# Interface swaps in a minibinder against FliW

The target is the flagellar assembly factor FliW from Pontibacillus.

Target sequence: MQVHTRFFDEITIEQDAVITFPNGLPGFLEEKEFVLLPIDENGIYQALQSIHSKEVCLVTLNPYTIYGDYEFDLDQATIDVLNIEKPEEVQVLSVATLREPFSQSTINLQAPIIVNVINRKAKQVILNSPIYQTKHPLQPKEGDDHART

Starting binder sequence: SNIIRITAETFLKIMNSDKFIEEARRVFNILLKKYGPSEKFLEELIKVLKKKGFKMTEIMILFNYFAKLQ

Predicted complex (target, then binder):
Amino acid sequence: MQVHTRFFDEITIEQDAVITFPNGLPGFLEEKEFVLLPIDENGIYQALQSIHSKEVCLVTLNPYTIYGDYEFDLDQATIDVLNIEKPEEVQVLSVATLREPFSQSTINLQAPIIVNVINRKAKQVILNSPIYQTKHPLQPKEGDDHART
Amino acid sequence: SNIIRITAETFLKIMNSDKFIEEARRVFNILLKKYGPSEKFLEELIKVLKKKGFKMTEIMILFNYFAKLQ
Repeated sequence: MQVHTRFFDEITIEQDAVITFPNGLPGFLEEKEFVLLPIDENGIYQALQSIHSKEVCLVTLNPYTIYGDYEFDLDQATIDVLNIEKPEEVQVLSVATLREPFSQSTINLQAPIIVNVINRKAKQVILNSPIYQTKHPLQPKEGDDHART
Repeated sequence: SNIIRITAETFLKIMNSDKFIEEARRVFNILLKKYGPSEKFLEELIKVLKKKGFKMTEIMILFNYFAKLQ
């Protein structure tokens, strides 16, 4: 199938690459179908691109590439909606806000996107922990790479 | 209800077998001892683990995981 993207022109994807958000994204509740597209050569950053709306595109990454101590429990609603049975079924994506200079870029650790890799269903959740905020450094200074204190 | 907790270890076991994780730990410790916590250490860690078939995302997750254990 063909997808109009915000940054990469039109691309062709396989149907089994589609990620479904049964409840949509917060702020975009009608956007239910997305694809992950690699942005960089190393595959650290991925664009979460709406299949239906070219302008709906989020820059994401696995938060554990930056913050190794990041941890949380899944709430029951998420487990039920995504049909998660064990932690090994989960992929985590955090939304990044890229800035100029890049050293001012941030990552949202408060609202991770949870993907079940088996059924490719996803949901953005809001964590209750007070230490995770919507803006943590994407490039933490040496010694500041802990999400928890 | 069951508690499902998500950590860095969750992804390490999915991405790599215990044998590969232990091999990466050995490489990490050898290079850390040789170069200390330095840019050279990270450069050599990436080089060696890429040769062993690790992807860059795996290397960065492993690096942060092992650094946390120090």

All structures and binding outcomes here are computed predictions, with no measurements behind them.

## A8V

A8V, in the binder's first helix, is predicted to be neutral. Valine rests against the target's Tyr64 as alanine does, while binder Ile6 loses its contacts with that tyrosine. The starting sequence remains the working design.

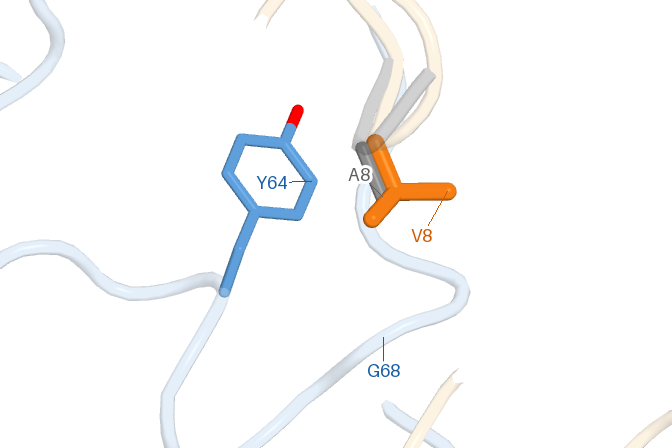
A8V beside target Tyr64 and Gly68, with the old side chain gray, the new one orange and target residues blue. The close-ups each come from a single predicted structure, whose polar contacts are dashed; the text goes by what most predictions agree on, which may be fewer bonds.

## I6S+A8D+F11Y

This mutant is predicted to bind far more weakly and is set aside. No reliable complex emerges. In the working design, binder Ile6 lies against the target's Tyr64, Phe72, Leu74, Pro87 and Val90, and binder Ala8 and Phe11 also meet Tyr64. Serine and aspartate plausibly suit this nonpolar surface poorly, although no swap is isolated.

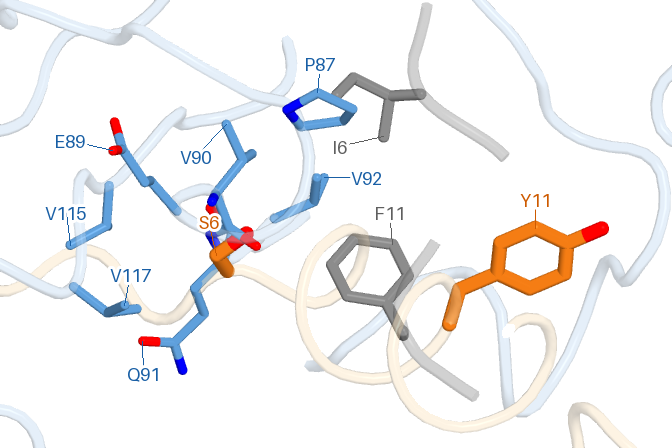
I6S and F11Y overlaid on the earlier pose, near target Pro87, Val90, Gln91 and Val92.

## F11Q

F11Q, in the first helix, is expected to enhance affinity greatly. Glutamine preserves phenylalanine's packing against the target's Tyr64 and Val92, and adds hydrogen bonds to target Asn62 and the backbone of Val90 and Val92. Its amide probably satisfies polar groups that a phenyl ring can only cover. This mutant becomes the working design.

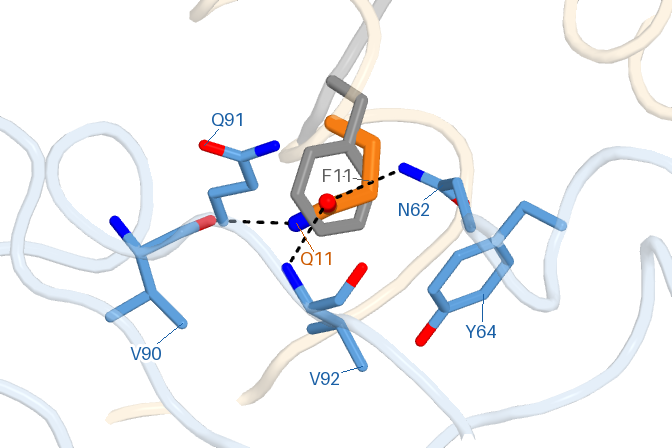
F11Q among target Asn62, Tyr64, Val90, Gln91 and Val92.

## R5L+A8M+Q11M

Predicted affinity falls sharply with R5L+A8M+Q11M, which is not kept. The binder cannot be placed with confidence. Leucine cannot reproduce binder Arg5's salt bridges to the target's Glu71 and Asp73, and methionine lacks the amide of binder Gln11. These losses may combine with added bulk at position 8.

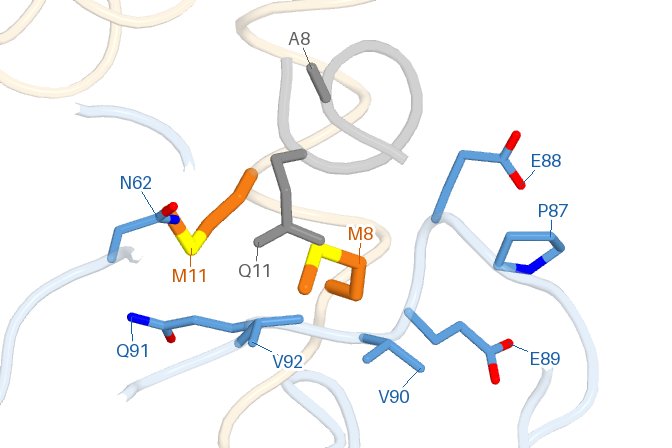
Q11M and A8M overlaid on the earlier pose, near target Asn62, Val90, Gln91 and Val92.

## A8L+K13L+I14V

These first-helix swaps are together predicted to be neutral. Binder Leu8 reaches the target's Gly68 as well as Tyr64, and binder Leu13 still meets target Glu88. The shorter valine at position 14 loses target Val90, Gln91 and Val117. Gains and losses may cancel, and the working design stands.

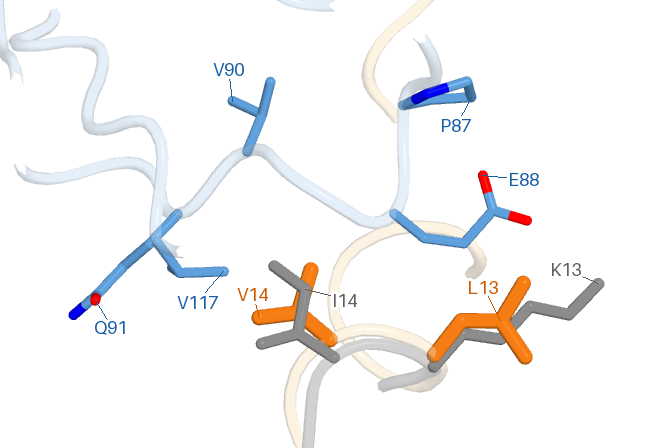
I14V and K13L beside target Glu88, Val90, Gln91 and Val117.

## I4G+T10S+T57E

This mutant is predicted to bind about equally well and is not adopted. In the binder's N-terminal loop, Gly4 gives up packing against the target's Leu74, Ile79, Lys86 and Pro87 but retains the backbone hydrogen bond to Leu74. Binder Ser10 stays on target Pro87, while binder Glu57 trades contacts with target Gly43 and Thr65 for one with Ile44.

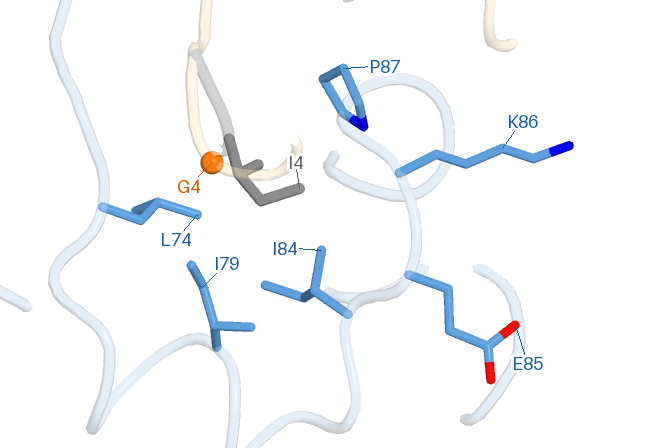
I4G beside target Leu74, Ile79, Lys86 and Pro87.

## I6M+I61V+N64V

I6M+I61V+N64V is a poorer predicted binder and is dropped. Binder Met6 and Val61 keep their predecessors' partners. In the fourth helix, however, valine cannot form the hydrogen bonds that binder Asn64 makes to the backbone of the target's Tyr64 and Thr65. Binder Gln11 also loses its bond to target Asn62. These polar losses are a likely, though unisolated, cause.

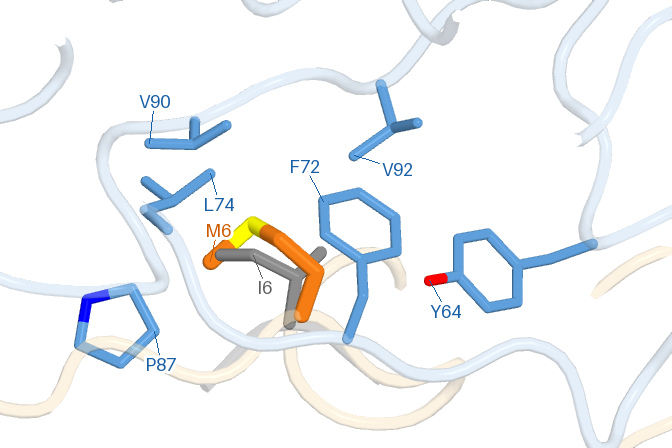
I6M among target Tyr64, Phe72, Leu74, Pro87, Val90 and Val92.

## K68L

K68L, in the fourth helix, is predicted to bind more tightly. Lysine lies against the target's Asp69 without a steady salt bridge, whereas leucine covers both Asp69 and target Gly68. Nonpolar packing appears more useful here than charge, and the swap is carried forward.

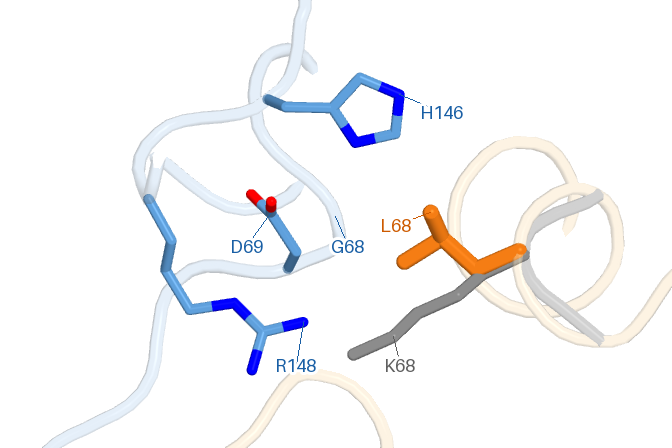
K68L beside target Gly68, Asp69, His146 and Arg148.

## I4G+I14G+A67K

Predicted affinity rises with this mutant, which becomes the working design. Binder Ala67 has no lasting partner, but lysine there forms a salt bridge with the target's Asp145. Both glycines shed packing, although binder Ile3 now meets target Ile79, Glu85 and Lys86, partly replacing binder Ile4. The bridge and the repacked loop may both contribute.

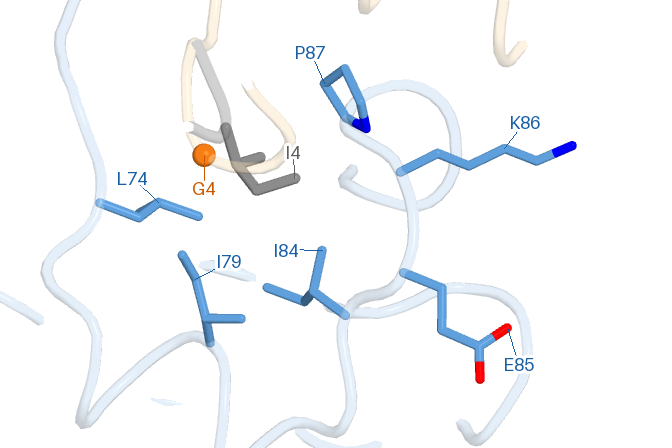
I4G beside target Leu74, Ile79, Glu85 and Lys86.

## R5E+Q11Y+K50I

This combination is predicted to be strongly deleterious and is discarded. It yields no dependable bound structure. Binder Glu5 would face the target's acidic Glu71 and Asp73, suggesting repulsion, and tyrosine may not fit the hydrogen-bonding site of binder Gln11. Lys50, in the binder's third helix, only grazes target Asn42 and has little contact to lose.

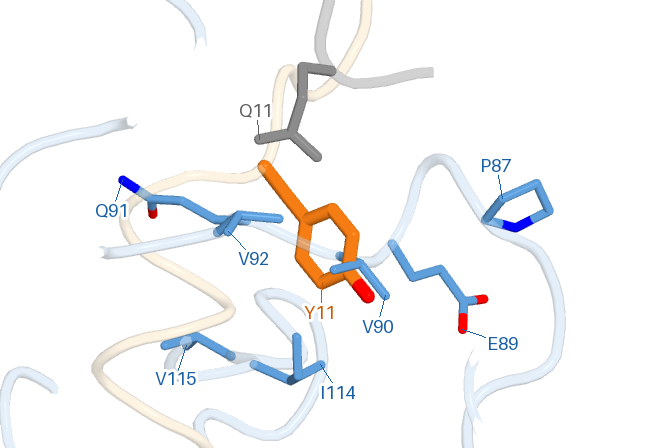
Q11Y overlaid on the earlier pose, near target Val90, Gln91 and Val92.

## I3P+K13R+F28Y

Predicted affinity is essentially unchanged by these swaps, and none is retained. Binder Pro3 keeps the target's Glu85 but loses Ile79 and Lys86. Binder residue 13 merely brushes target Glu88 as either lysine or arginine, and residue 28, in the second helix, makes no persistent contact.

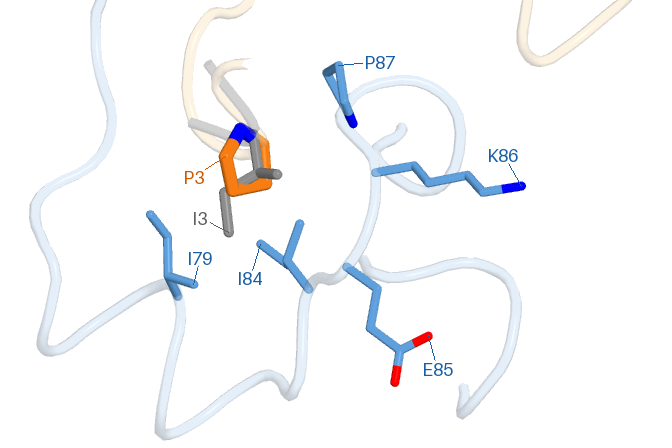
I3P beside target Ile79, Glu85 and Lys86.

## T10S+N16L+T57E

T10S+N16L+T57E is a better predicted binder, and all three swaps enter the working design. Binder Glu57 exchanges a hydrogen bond to the backbone of the target's Gly43 for packing against Ile44. Binder Ser10 keeps target Pro87, and loop residue 16 has no steady partner before or after. The contacts do not readily explain the gain, particularly as T10S+T57E is predicted to be neutral alongside I4G.

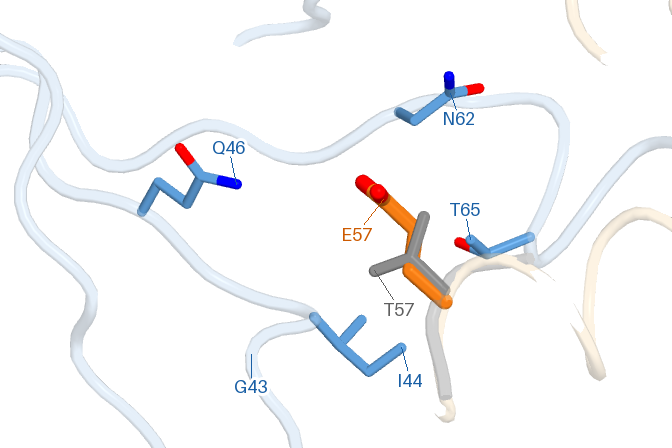
T57E beside target Gly43, Ile44 and Thr65.

## G4I+Q11L+K13R

This mutant is expected to leave affinity about the same, so the working design holds. Binder Ile4 regains packing around the target's Leu74 and Ile79 as binder Ile3 loses its contacts. Binder Leu11 still meets target Tyr64 and Val92, and its backbone bonds to target Gln91, but the amide's hydrogen bonds disappear. Binder Arg13 remains peripheral. Restored packing may offset the polar losses.

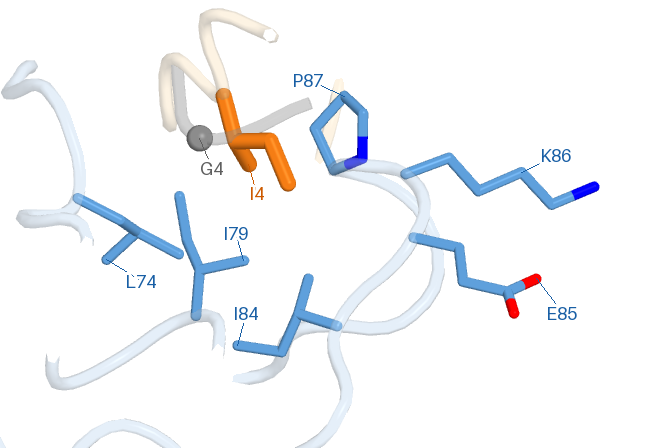
G4I beside target Leu74, Ile79, Ile84, Glu85 and Pro87.

## G4D

G4D is expected to reduce affinity severely and is rejected. No credible binding mode is found. With glycine or isoleucine, this binder position pairs with the backbone of the target's Leu74, beside Ile79 and Ile84. Aspartate probably pays heavily for burying its charge in these nonpolar surroundings.

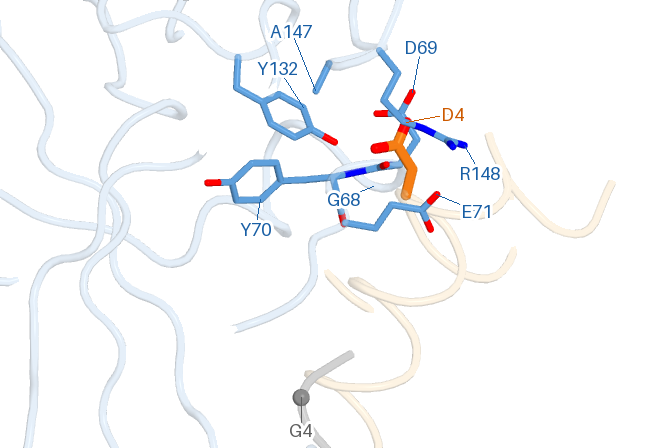
G4D overlaid on the earlier pose, with target Asp69, Tyr70, Glu71 and Arg148.

## M56Y

M56Y, in the fourth helix, is predicted to be neutral and is not kept. Both side chains lie against the target's Asn42 and Ile44, suggesting that this loop accommodates a ring without rewarding it.

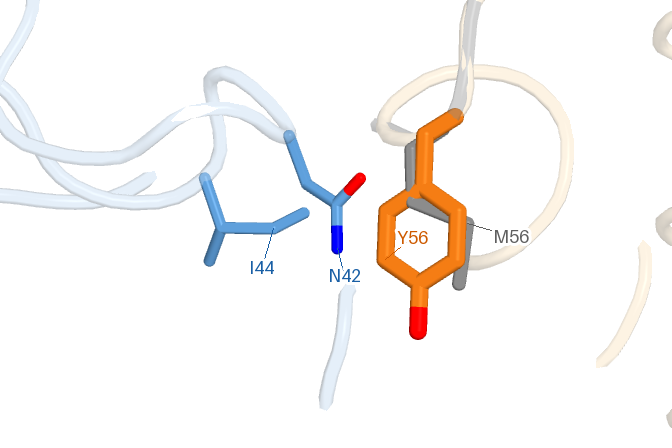
M56Y beside target Asn42 and Ile44.

## R5Y

Predicted affinity holds steady with R5Y, in the N-terminal loop, and arginine stays. Tyrosine forfeits the salt bridges to the target's Glu71 and Asp73 but still lies along Glu71 and hydrogen-bonds to it. A neutral donor can apparently stand in for the positive charge.

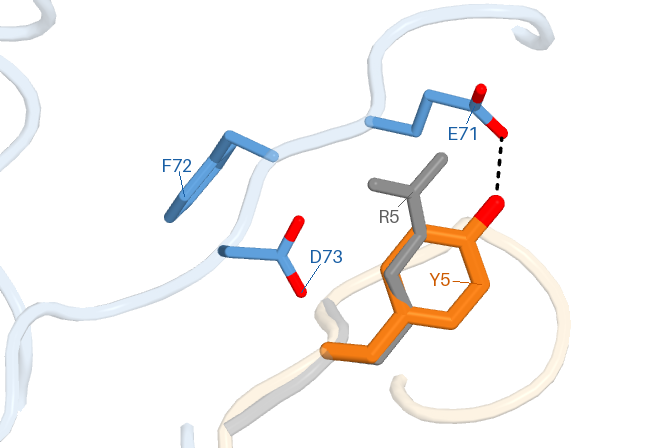
R5Y beside target Glu71, Phe72 and Asp73.

## T7S

T7S, just before the first helix, is predicted to be neutral and is not adopted. Threonine skims the target's Tyr64, Tyr70 and Glu71, while serine settles against Glu71. Binder Arg5 gains packing with target Asp73 but approaches the like-charged target Arg148, perhaps cancelling any benefit.

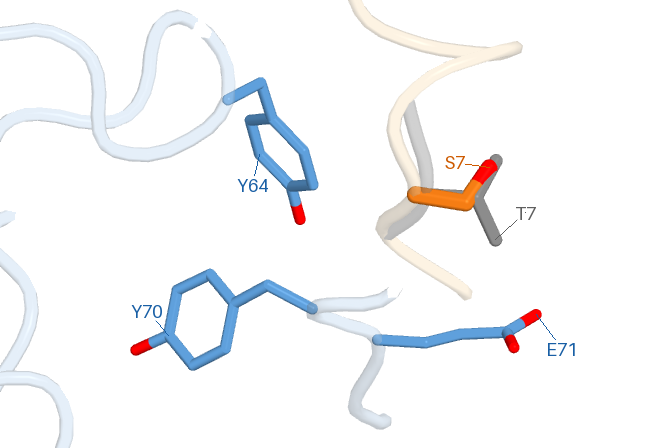
T7S beside target Tyr64, Tyr70 and Glu71.

## The final design and what FliW favors

The best design carries I4G+T10S+F11Q+I14G+N16L+T57E+A67K+K68L and is predicted to bind far more tightly than the start.

Final sequence: SNIGRITAESQLKGMLSDKFIEEARRVFNILLKKYGPSEKFLEELIKVLKKKGFKMEEIMILFNYFKLLQ

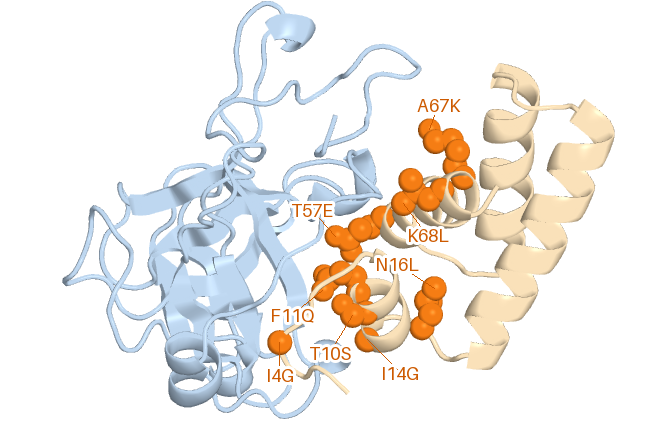
The final complex, with the target pale blue, the binder pale orange and side chains that differ from the start as orange spheres.

In the binder's N-terminal loop, the predictions favor backbone pairing of positions 4 and 6 with the target's Leu74 and Phe72. Position 4 accepts glycine or isoleucine, position 5 suits a hydrogen-bond donor such as arginine or tyrosine, and isoleucine at 6 covers a nonpolar patch. In the first helix, glutamine at 11 gives the largest predicted gain, combining packing with hydrogen bonds, although leucine is tolerated in one combination.

In the fourth helix, the predictions favor methionine or tyrosine at 56, nonpolar residues at 60 and 61, and leucine at 68. Asparagine at 64, bonding to the target's backbone, and lysine at 67, facing target Asp145, are supported only by combined swaps.

The clearest choice to avoid is aspartate at binder position 4. Serine at 6, acidic residues at 5 or 8, and tyrosine or methionine at 11 are also suspect, though each appears only alongside other swaps in mutants predicted to bind far more weakly.